The target is a TfoX N-terminal domain-containing protein from a Cytophagales bacterium.

Target sequence: MTSPSEVLASIAEQQPDVYKLGKTFGNPCLKLVSTNKVPVMAREASIVLKLPQETINMLLKEEGNRMYIPMTGKPMKEWLEVPDTYAHRWEALIGEATAFIQTS

Starting nanobody (VHH), numbered sequentially along the chain: QVQLVESGGGLVQAGGSLRLSCAASGRSISRYIMGWFRQAPGKERDIVAAISPDGRNTYYADSVKGRFTISRDNAKNTVYLQMNSLKPEDTAVYYCNAELLDYRTGKLEDSWGQGTQVTVSS

Modelled complex:
Amino acid sequence: MTSPSEVLASIAEQQPDVYKLGKTFGNPCLKLVSTNKVPVMAREASIVLKLPQETINMLLKEEGNRMYIPMTGKPMKEWLEVPDTYAHRWEALIGEATAFIQTS
Amino acid sequence: QVQLVESGGGLVQAGGSLRLSCAASGRSISRYIMGWFRQAPGKERDIVAAISPDGRNTYYADSVKGRFTISRDNAKNTVYLQMNSLKPEDTAVYYCNAELLDYRTGKLEDSWGQGTQVTVSS
């Protein structure tokens, strides 16, 4: 099974004009080359993405998906943690997160 | 941008203590997650400790739990690392880090100091 970090690294390699690989406090992430915004971060067995609320509401109906709580201790609107049991969806979700963050 | 300058490193005997300081300038650190990282020769830079903007939440690497304490004084724009019960394996260059991820926009700011050497002799 390909790890979250490997998925992000692969995407950055395949699309270097859109993404560069970075880190947020030690966690691998994708940064948009144009804006330095972060649509997605990798954790050990999950990814955390900035997504539209409608998408989050739909995904929260599935077991294992959960709102991301950063170190600041408060859940952040529009940020969802998606475990590797749904890794087959990660590339599509990363694309949706990228589109969403560019319009924000 | 935030400029960060570490101080307080030096040579200390095993079992001893040091207090590192990180003085910030250019902007207030009150909105930033502040952290300490360390890098031993030939190794990657690893997180040691982190503290939330309001100081209420902290993180420590397992190797330092119970021995190190991170704190911040936002009025002085300064972050500290109290290091007790030092071991030779704590020998490294210690770096201060300021990170702000604006969760509303997704914009990331990330700043690093130049580091301060800590050497723990046996």

All structures and outcomes described here are computed, and none is measured.

Trial 1 makes the binder substitutions I33T+K107P. I33 in CDR1 rests against target F25 and M71, while K107 in CDR3 only grazes target T35 and K37. Predicted binding strength is far lower than for the starting design, which remains the current lead. The variant has no reliable pose. Proline may distort CDR3, but this trial cannot separate the two substitutions.

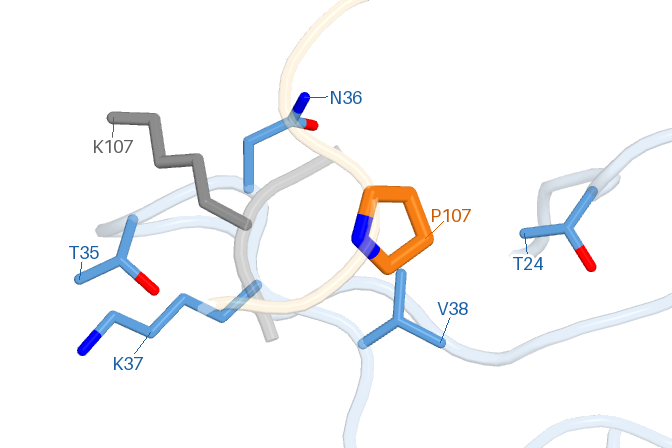
K107P overlaid on the earlier pose near target T24, T35, N36, K37 and V38, with the old side chain gray, the new one orange and target residues blue. Each close-up shows one of several predicted models, with close polar atoms joined by dashes; the text follows the consensus of the predictions, so the two can differ.

Trial 2 tests Y59R+L101E. Y59 in CDR2 lightly touches target M71, and L101 in CDR3 packs against target V38 and M41. Introducing the pair brings a steep decline in predicted binding, and it is dropped. No dependable complex emerges, plausibly because a carboxylate is costly to bury among nonpolar side chains.

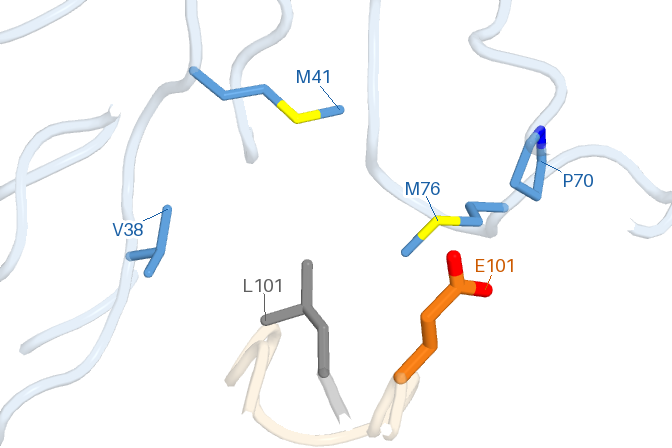
L101E with target V38, M41, P70 and M76.

Trial 3 tests Y59P+Y103E. Y59 skims target M71; Y103 in CDR3 lies against target Y68, P70, M76 and W79 and hydrogen-bonds through its backbone to target K50 and W79. The variant gives a predicted affinity gain and becomes the current lead. P59 packs against M71. E103 keeps the backbone bonds, contacts target M76 and K77, and hydrogen-bonds to the K77 backbone, while binder L101 trades target M41 for W79. Glutamate may suit this lysine-bearing loop, although either substitution could account for the gain.

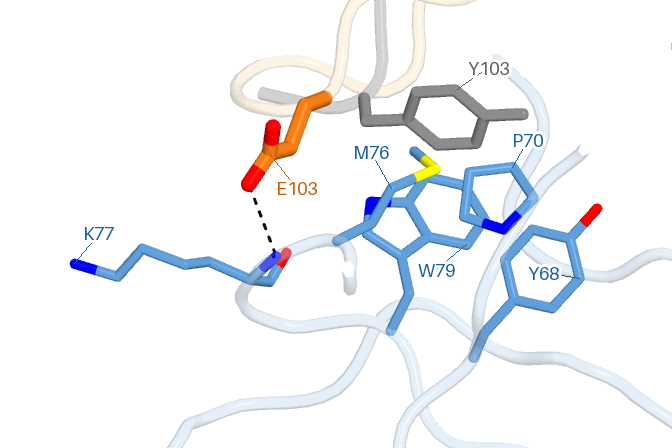
Y103E with target Y68, P70, M76, K77 and W79.

Trial 4 tests E99H+E103R. E99 in CDR3 contacts target T24 and F25, hydrogen-bonding to T24 and the F25 backbone; E103 holds the target loop at M76 and K77. By the model's reckoning, the variant is a much weaker binder than the current lead. It cannot be placed with confidence. Both acidic groups are gone, and arginine may be repelled by target K77, but their separate costs are unknown.

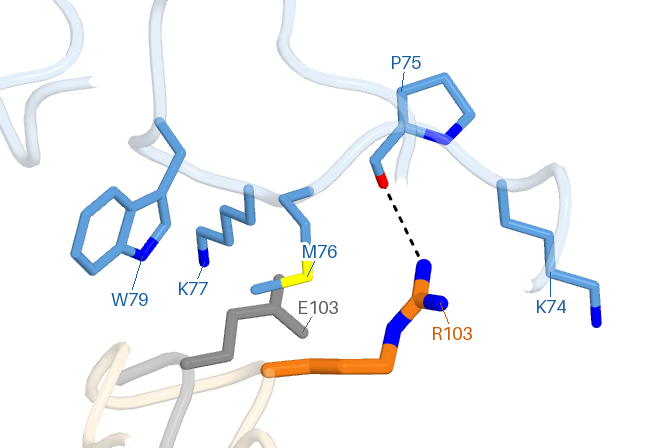
E103R with target K74, P75, M76, K77 and W79.

Trial 5 tests I33T alone, where isoleucine meets target F25 and M71. After this substitution, the binder is expected to bind about as before, so the current lead keeps I33. Threonine preserves both contacts, probably because it is also β-branched. This points to K107P, or the combination, as the problem in trial 1, though the background has since changed.

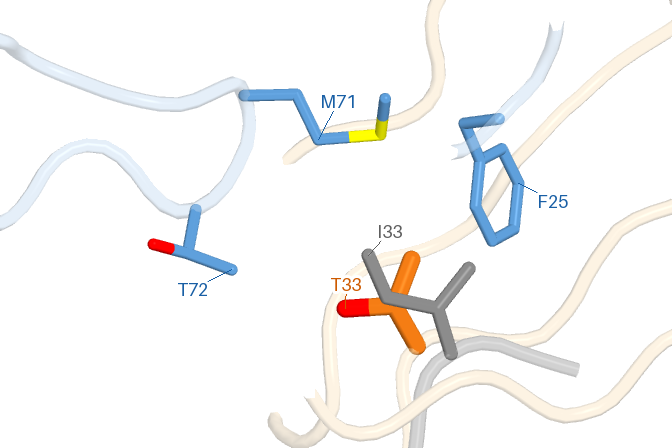
I33T with target F25, M71 and T72.

Trial 6 tests A50G+L101G. A50 in CDR2 touches target M71, and L101 sits against target V38 and W79. The model reports severely impaired binding, and neither substitution is kept. No trustworthy pose is found. Glycine removes nonpolar surface and loosens the backbone, which could be costly at either site.

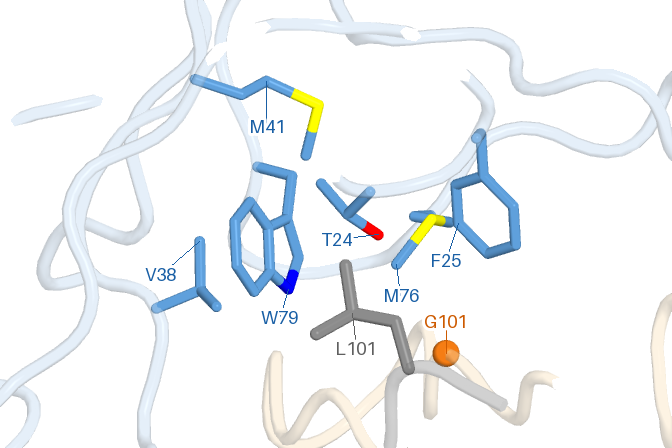
L101G overlaid on the earlier pose, with target T24, F25, V38, M41, M76 and W79.

Trial 7 tests E103N, replacing the glutamate that lies along target M76 and K77 and bonds to the K77 backbone. Computed binding strength falls far below that of the current lead. The binding geometry becomes uncertain. Asparagine is both shorter and neutral, so reach, charge or both appear to matter here.

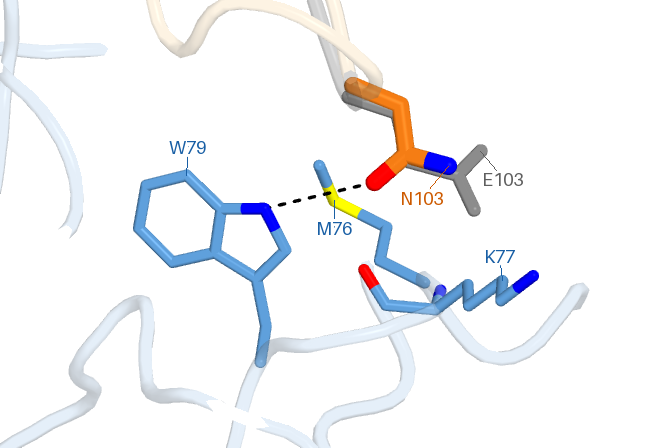
E103N with target M76, K77 and W79.

Trial 8 tests I33S+A50T. Both original residues contact target M71, and I33 also meets target F25. Introducing them yields a decline in modelled binding, leaving the current lead unchanged. S33 and T50 each pack against F25 but not M71, and packing also lapses between binder P59 and target M71 and between binder E103 and target K77. A poorer fit around the methionine is a likely cause.

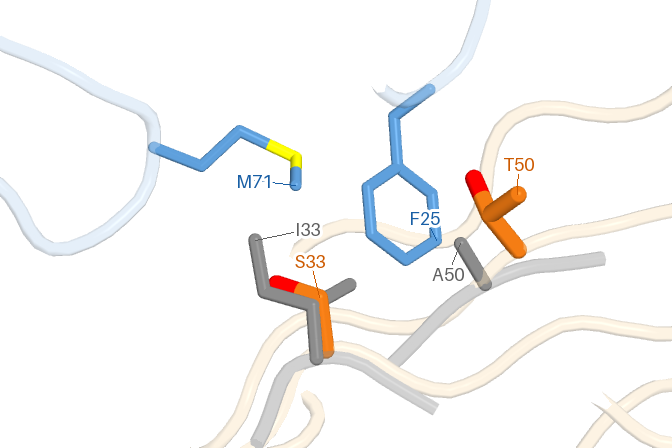
I33S+A50T with target F25 and M71.

Trial 9 tests P59R, at the CDR2 proline resting on target M71. The result is a gain in predicted affinity, and the variant becomes the current lead. R59 hydrogen-bonds to the backbone of target F25, presumably because its long side chain offers a donor that proline lacks. Since arginine is accepted here, L101E looks the likelier liability in trial 2.

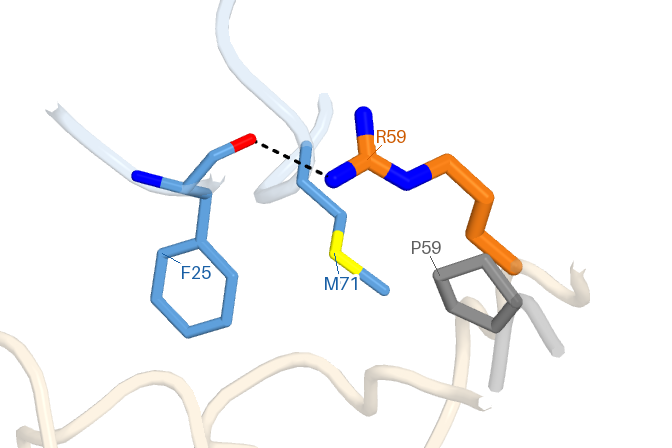
P59R with target F25 and M71.

Trial 10 tests E99N+D102Y in CDR3. E99 packs against target T24 and F25 and bonds to the F25 backbone, whereas D102 only brushes target W79. The model rates the variant a much stronger binder, and both substitutions are carried forward. N99 hydrogen-bonds to T24 and stays against F25, while Y102 remains marginal. Binder N97 now reaches F25, and binder L101 exchanges target V38 for M41 and M76. A compact, neutral amide may let CDR3 settle better, but neither substitution can be credited alone.

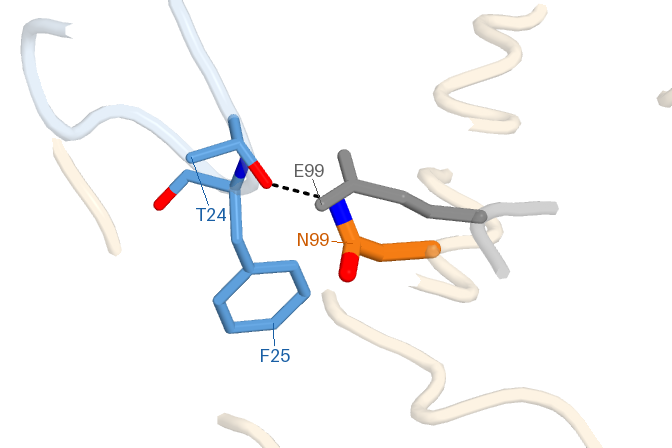
E99N with target T24 and F25.

Trial 11 tests Y102E, at a tyrosine that scarcely reaches target W79. After this substitution, the binder is predicted to bind more loosely, so Y102 stays. Glutamate is equally peripheral, and the contacts do not explain the loss. An acidic residue may be unfavorable here, in which case removing D102 could have helped in trial 10.

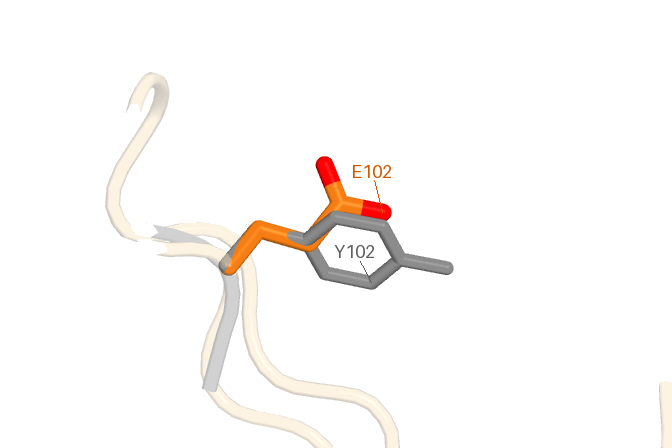
Y102E, with no target residue close enough to be drawn.

Trial 12 returns to I33T, with I33 still against target F25 and M71. The model reports improved binding, and the variant becomes the current lead. T33 retains both contacts, and binder S52 joins the packing around M71. The smaller side chain may let CDR2 approach more closely. Because the same substitution is neutral in trial 5, its benefit seems to depend on the intervening changes at binder positions 59, 99 or 102.

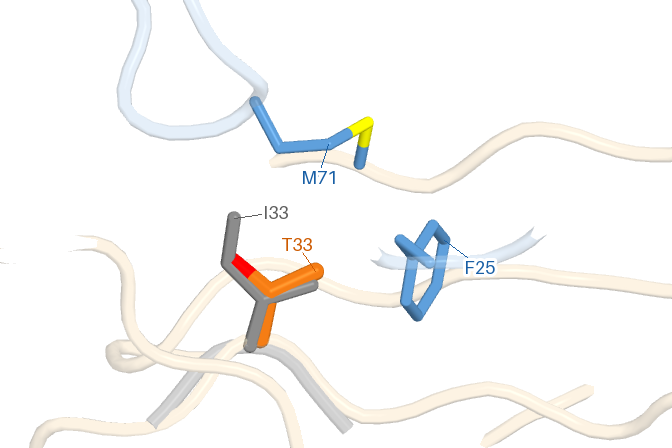
I33T with target F25 and M71.

Trial 13 tests E103F, at the glutamate contacting target M76 and K77. Binding strength is predicted to be far lower than for the current lead. F103 keeps the backbone bonds to target K50 and W79 and recovers the original tyrosine's partners, target Y68, P70, M76 and W79, but gives up K77. Binder T33, N97 and L101 also lose their packing against target M71, F25 and M76, respectively. The ring seems to gain local contact at the expense of the wider fit.

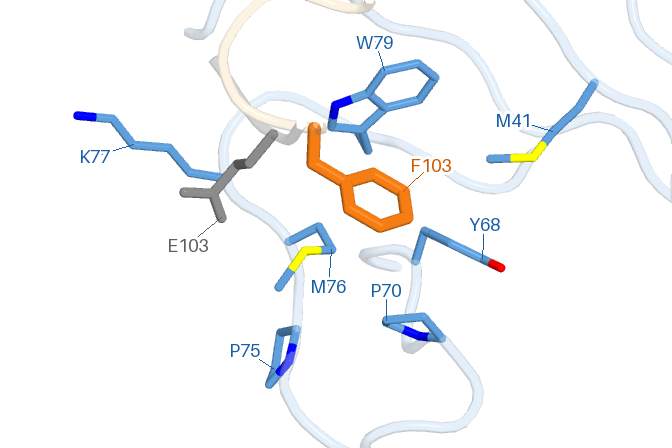
E103F with target M41, Y68, P70, P75, M76, K77 and W79.

Trial 14 tests S52D+G106K. S52 in CDR2 touches target M71, and G106 in CDR3 pairs backbone to backbone with target V38. Introducing both produces a sharp decline in computed binding, and they are discarded. The model finds no convincing arrangement. Aspartate may put charge against the methionine, and lysine may crowd the backbone pairing; either could suffice.

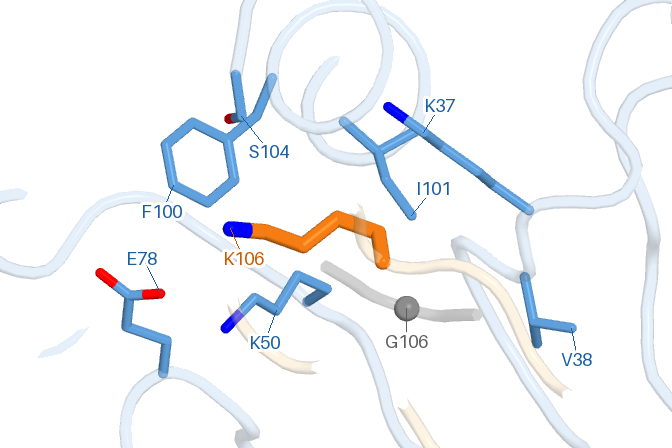
G106K with target K37, V38, K50, E78, F100, I101 and S104.

Trial 15 tests E103D, shortening the acidic side chain that runs along target M76 and K77. The variant shows a large loss of predicted affinity, so E103 stays. D103 keeps the existing contacts and adds hydrogen bonds to target W79 and the target E78 backbone, but its carboxylate now sits near that of E78. Repulsion probably outweighs the added bonds. Together with trial 7, this suggests that glutamate's length matters, and that negative charge alone is insufficient.

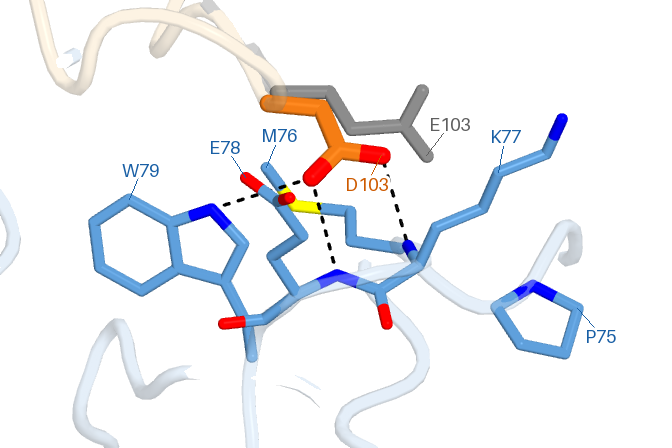
E103D with target P75, M76, K77, E78 and W79.

Trial 16 tests G35R, at a CDR1 glycine in faint contact with target F25. In the model's estimate, the variant is a far weaker binder than the current lead. R35 only grazes target T24 and F25, while binder T33 loses target F25 and M71, and binder F37 loses target G26. The long, charged side chain probably wedges the surfaces apart.

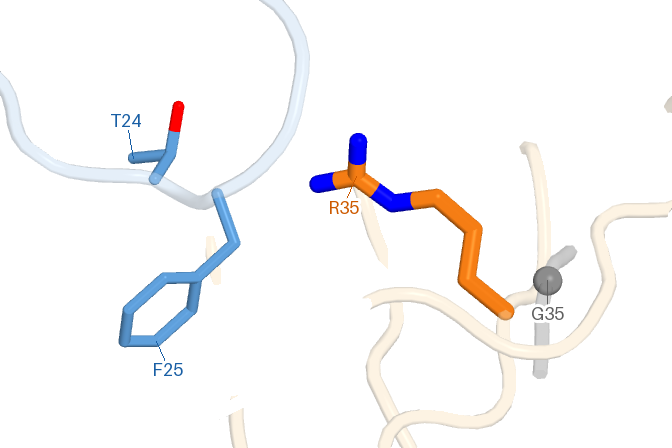
G35R with target T24 and F25.

Trial 17 tests G35M, at the same glycine beside target F25. After this substitution, the binder is expected to bind much more loosely, and G35 is retained. M35 packs against F25, and binder L101 regains target V38, but binder F37, I47 and A50 all lose F25. Charged and nonpolar replacements both fare badly, suggesting that glycine leaves room for the target's ring.

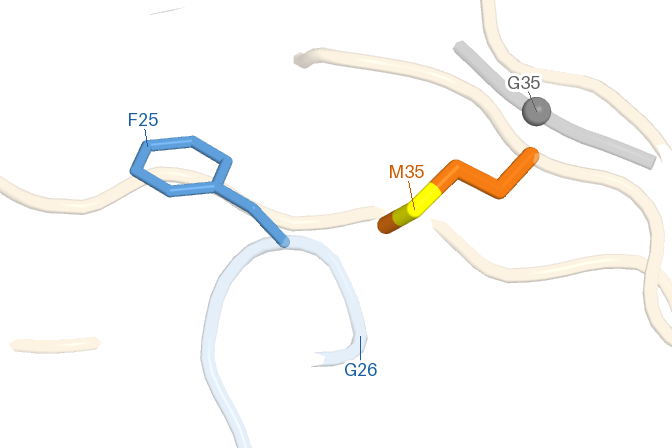
G35M with target F25 and G26.

Trial 18 tests N99R+L101N. N99 bonds to target T24 and touches target F25, while L101 nestles among target M41, M76 and W79. The model indicates greatly impaired binding, and the current lead stands. No pose is reliable enough to interpret. Arginine may be too bulky at position 99 and asparagine too polar at 101, but the effects are not separated.

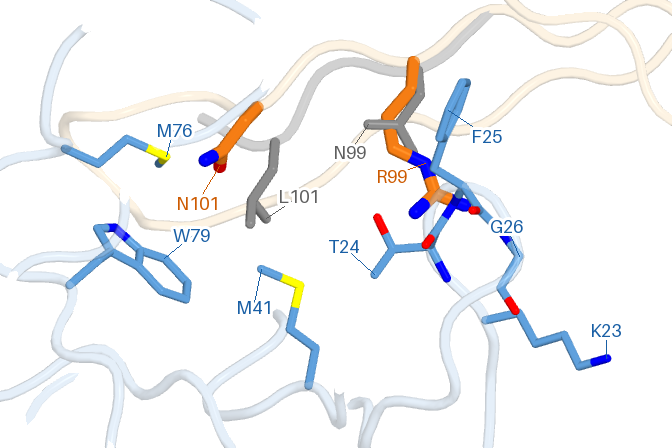
N99R+L101N overlaid on the earlier pose, with target K23, T24, F25, G26, M41, M76 and W79.

The best design overall comes from trial 12 and carries I33T+Y59R+E99N+D102Y+Y103E. Its interface is confidently modelled, and it is predicted to bind far better than the starting nanobody.

Final sequence: QVQLVESGGGLVQAGGSLRLSCAASGRSISRYTMGWFRQAPGKERDIVAAISPDGRNTRYADSVKGRFTISRDNAKNTVYLQMNSLKPEDTAVYYCNANLLYERTGKLEDSWGQGTQVTVSS

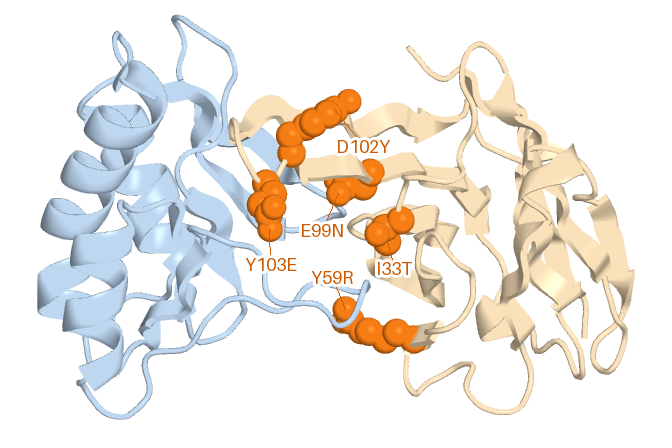
The final complex, with the target pale blue, the binder pale orange and side chains that differ from the start as orange spheres.

The predictions favor a binder that encloses target F25 and M71 without crowding them. Binder T33, A50, N97, N99 and framework F37 and I47 surround F25, with G35 apparently leaving space. Binder T33, A50, S52 and R59 pack around M71, binder N57 bonds to its backbone, and binder P53 covers target T72. A β-branched residue suits position 33, and arginine is preferred to proline at 59, although its bond to F25 is absent from the final model.

In CDR3, the favored combination has a small amide at 99 bonding to target T24, leucine at 101 against target M41, M76 and W79, tyrosine over glutamate at 102, and glutamate at 103 reaching the target K77 backbone. Backbone bonds tie binder E103 to target K50 and W79, binder R104 to K50, and binder G106 to target V38. Binder L108 rests on target T24 and V38, and binder D110 bonds to the target F25 backbone.

The clearest things to avoid, by prediction, are large side chains at 35 and aspartate, asparagine or phenylalanine at 103. Paired substitutions argue less directly against polar residues or glycine at 101, histidine or arginine at 99, aspartate at 52, lysine at 106 and proline at 107.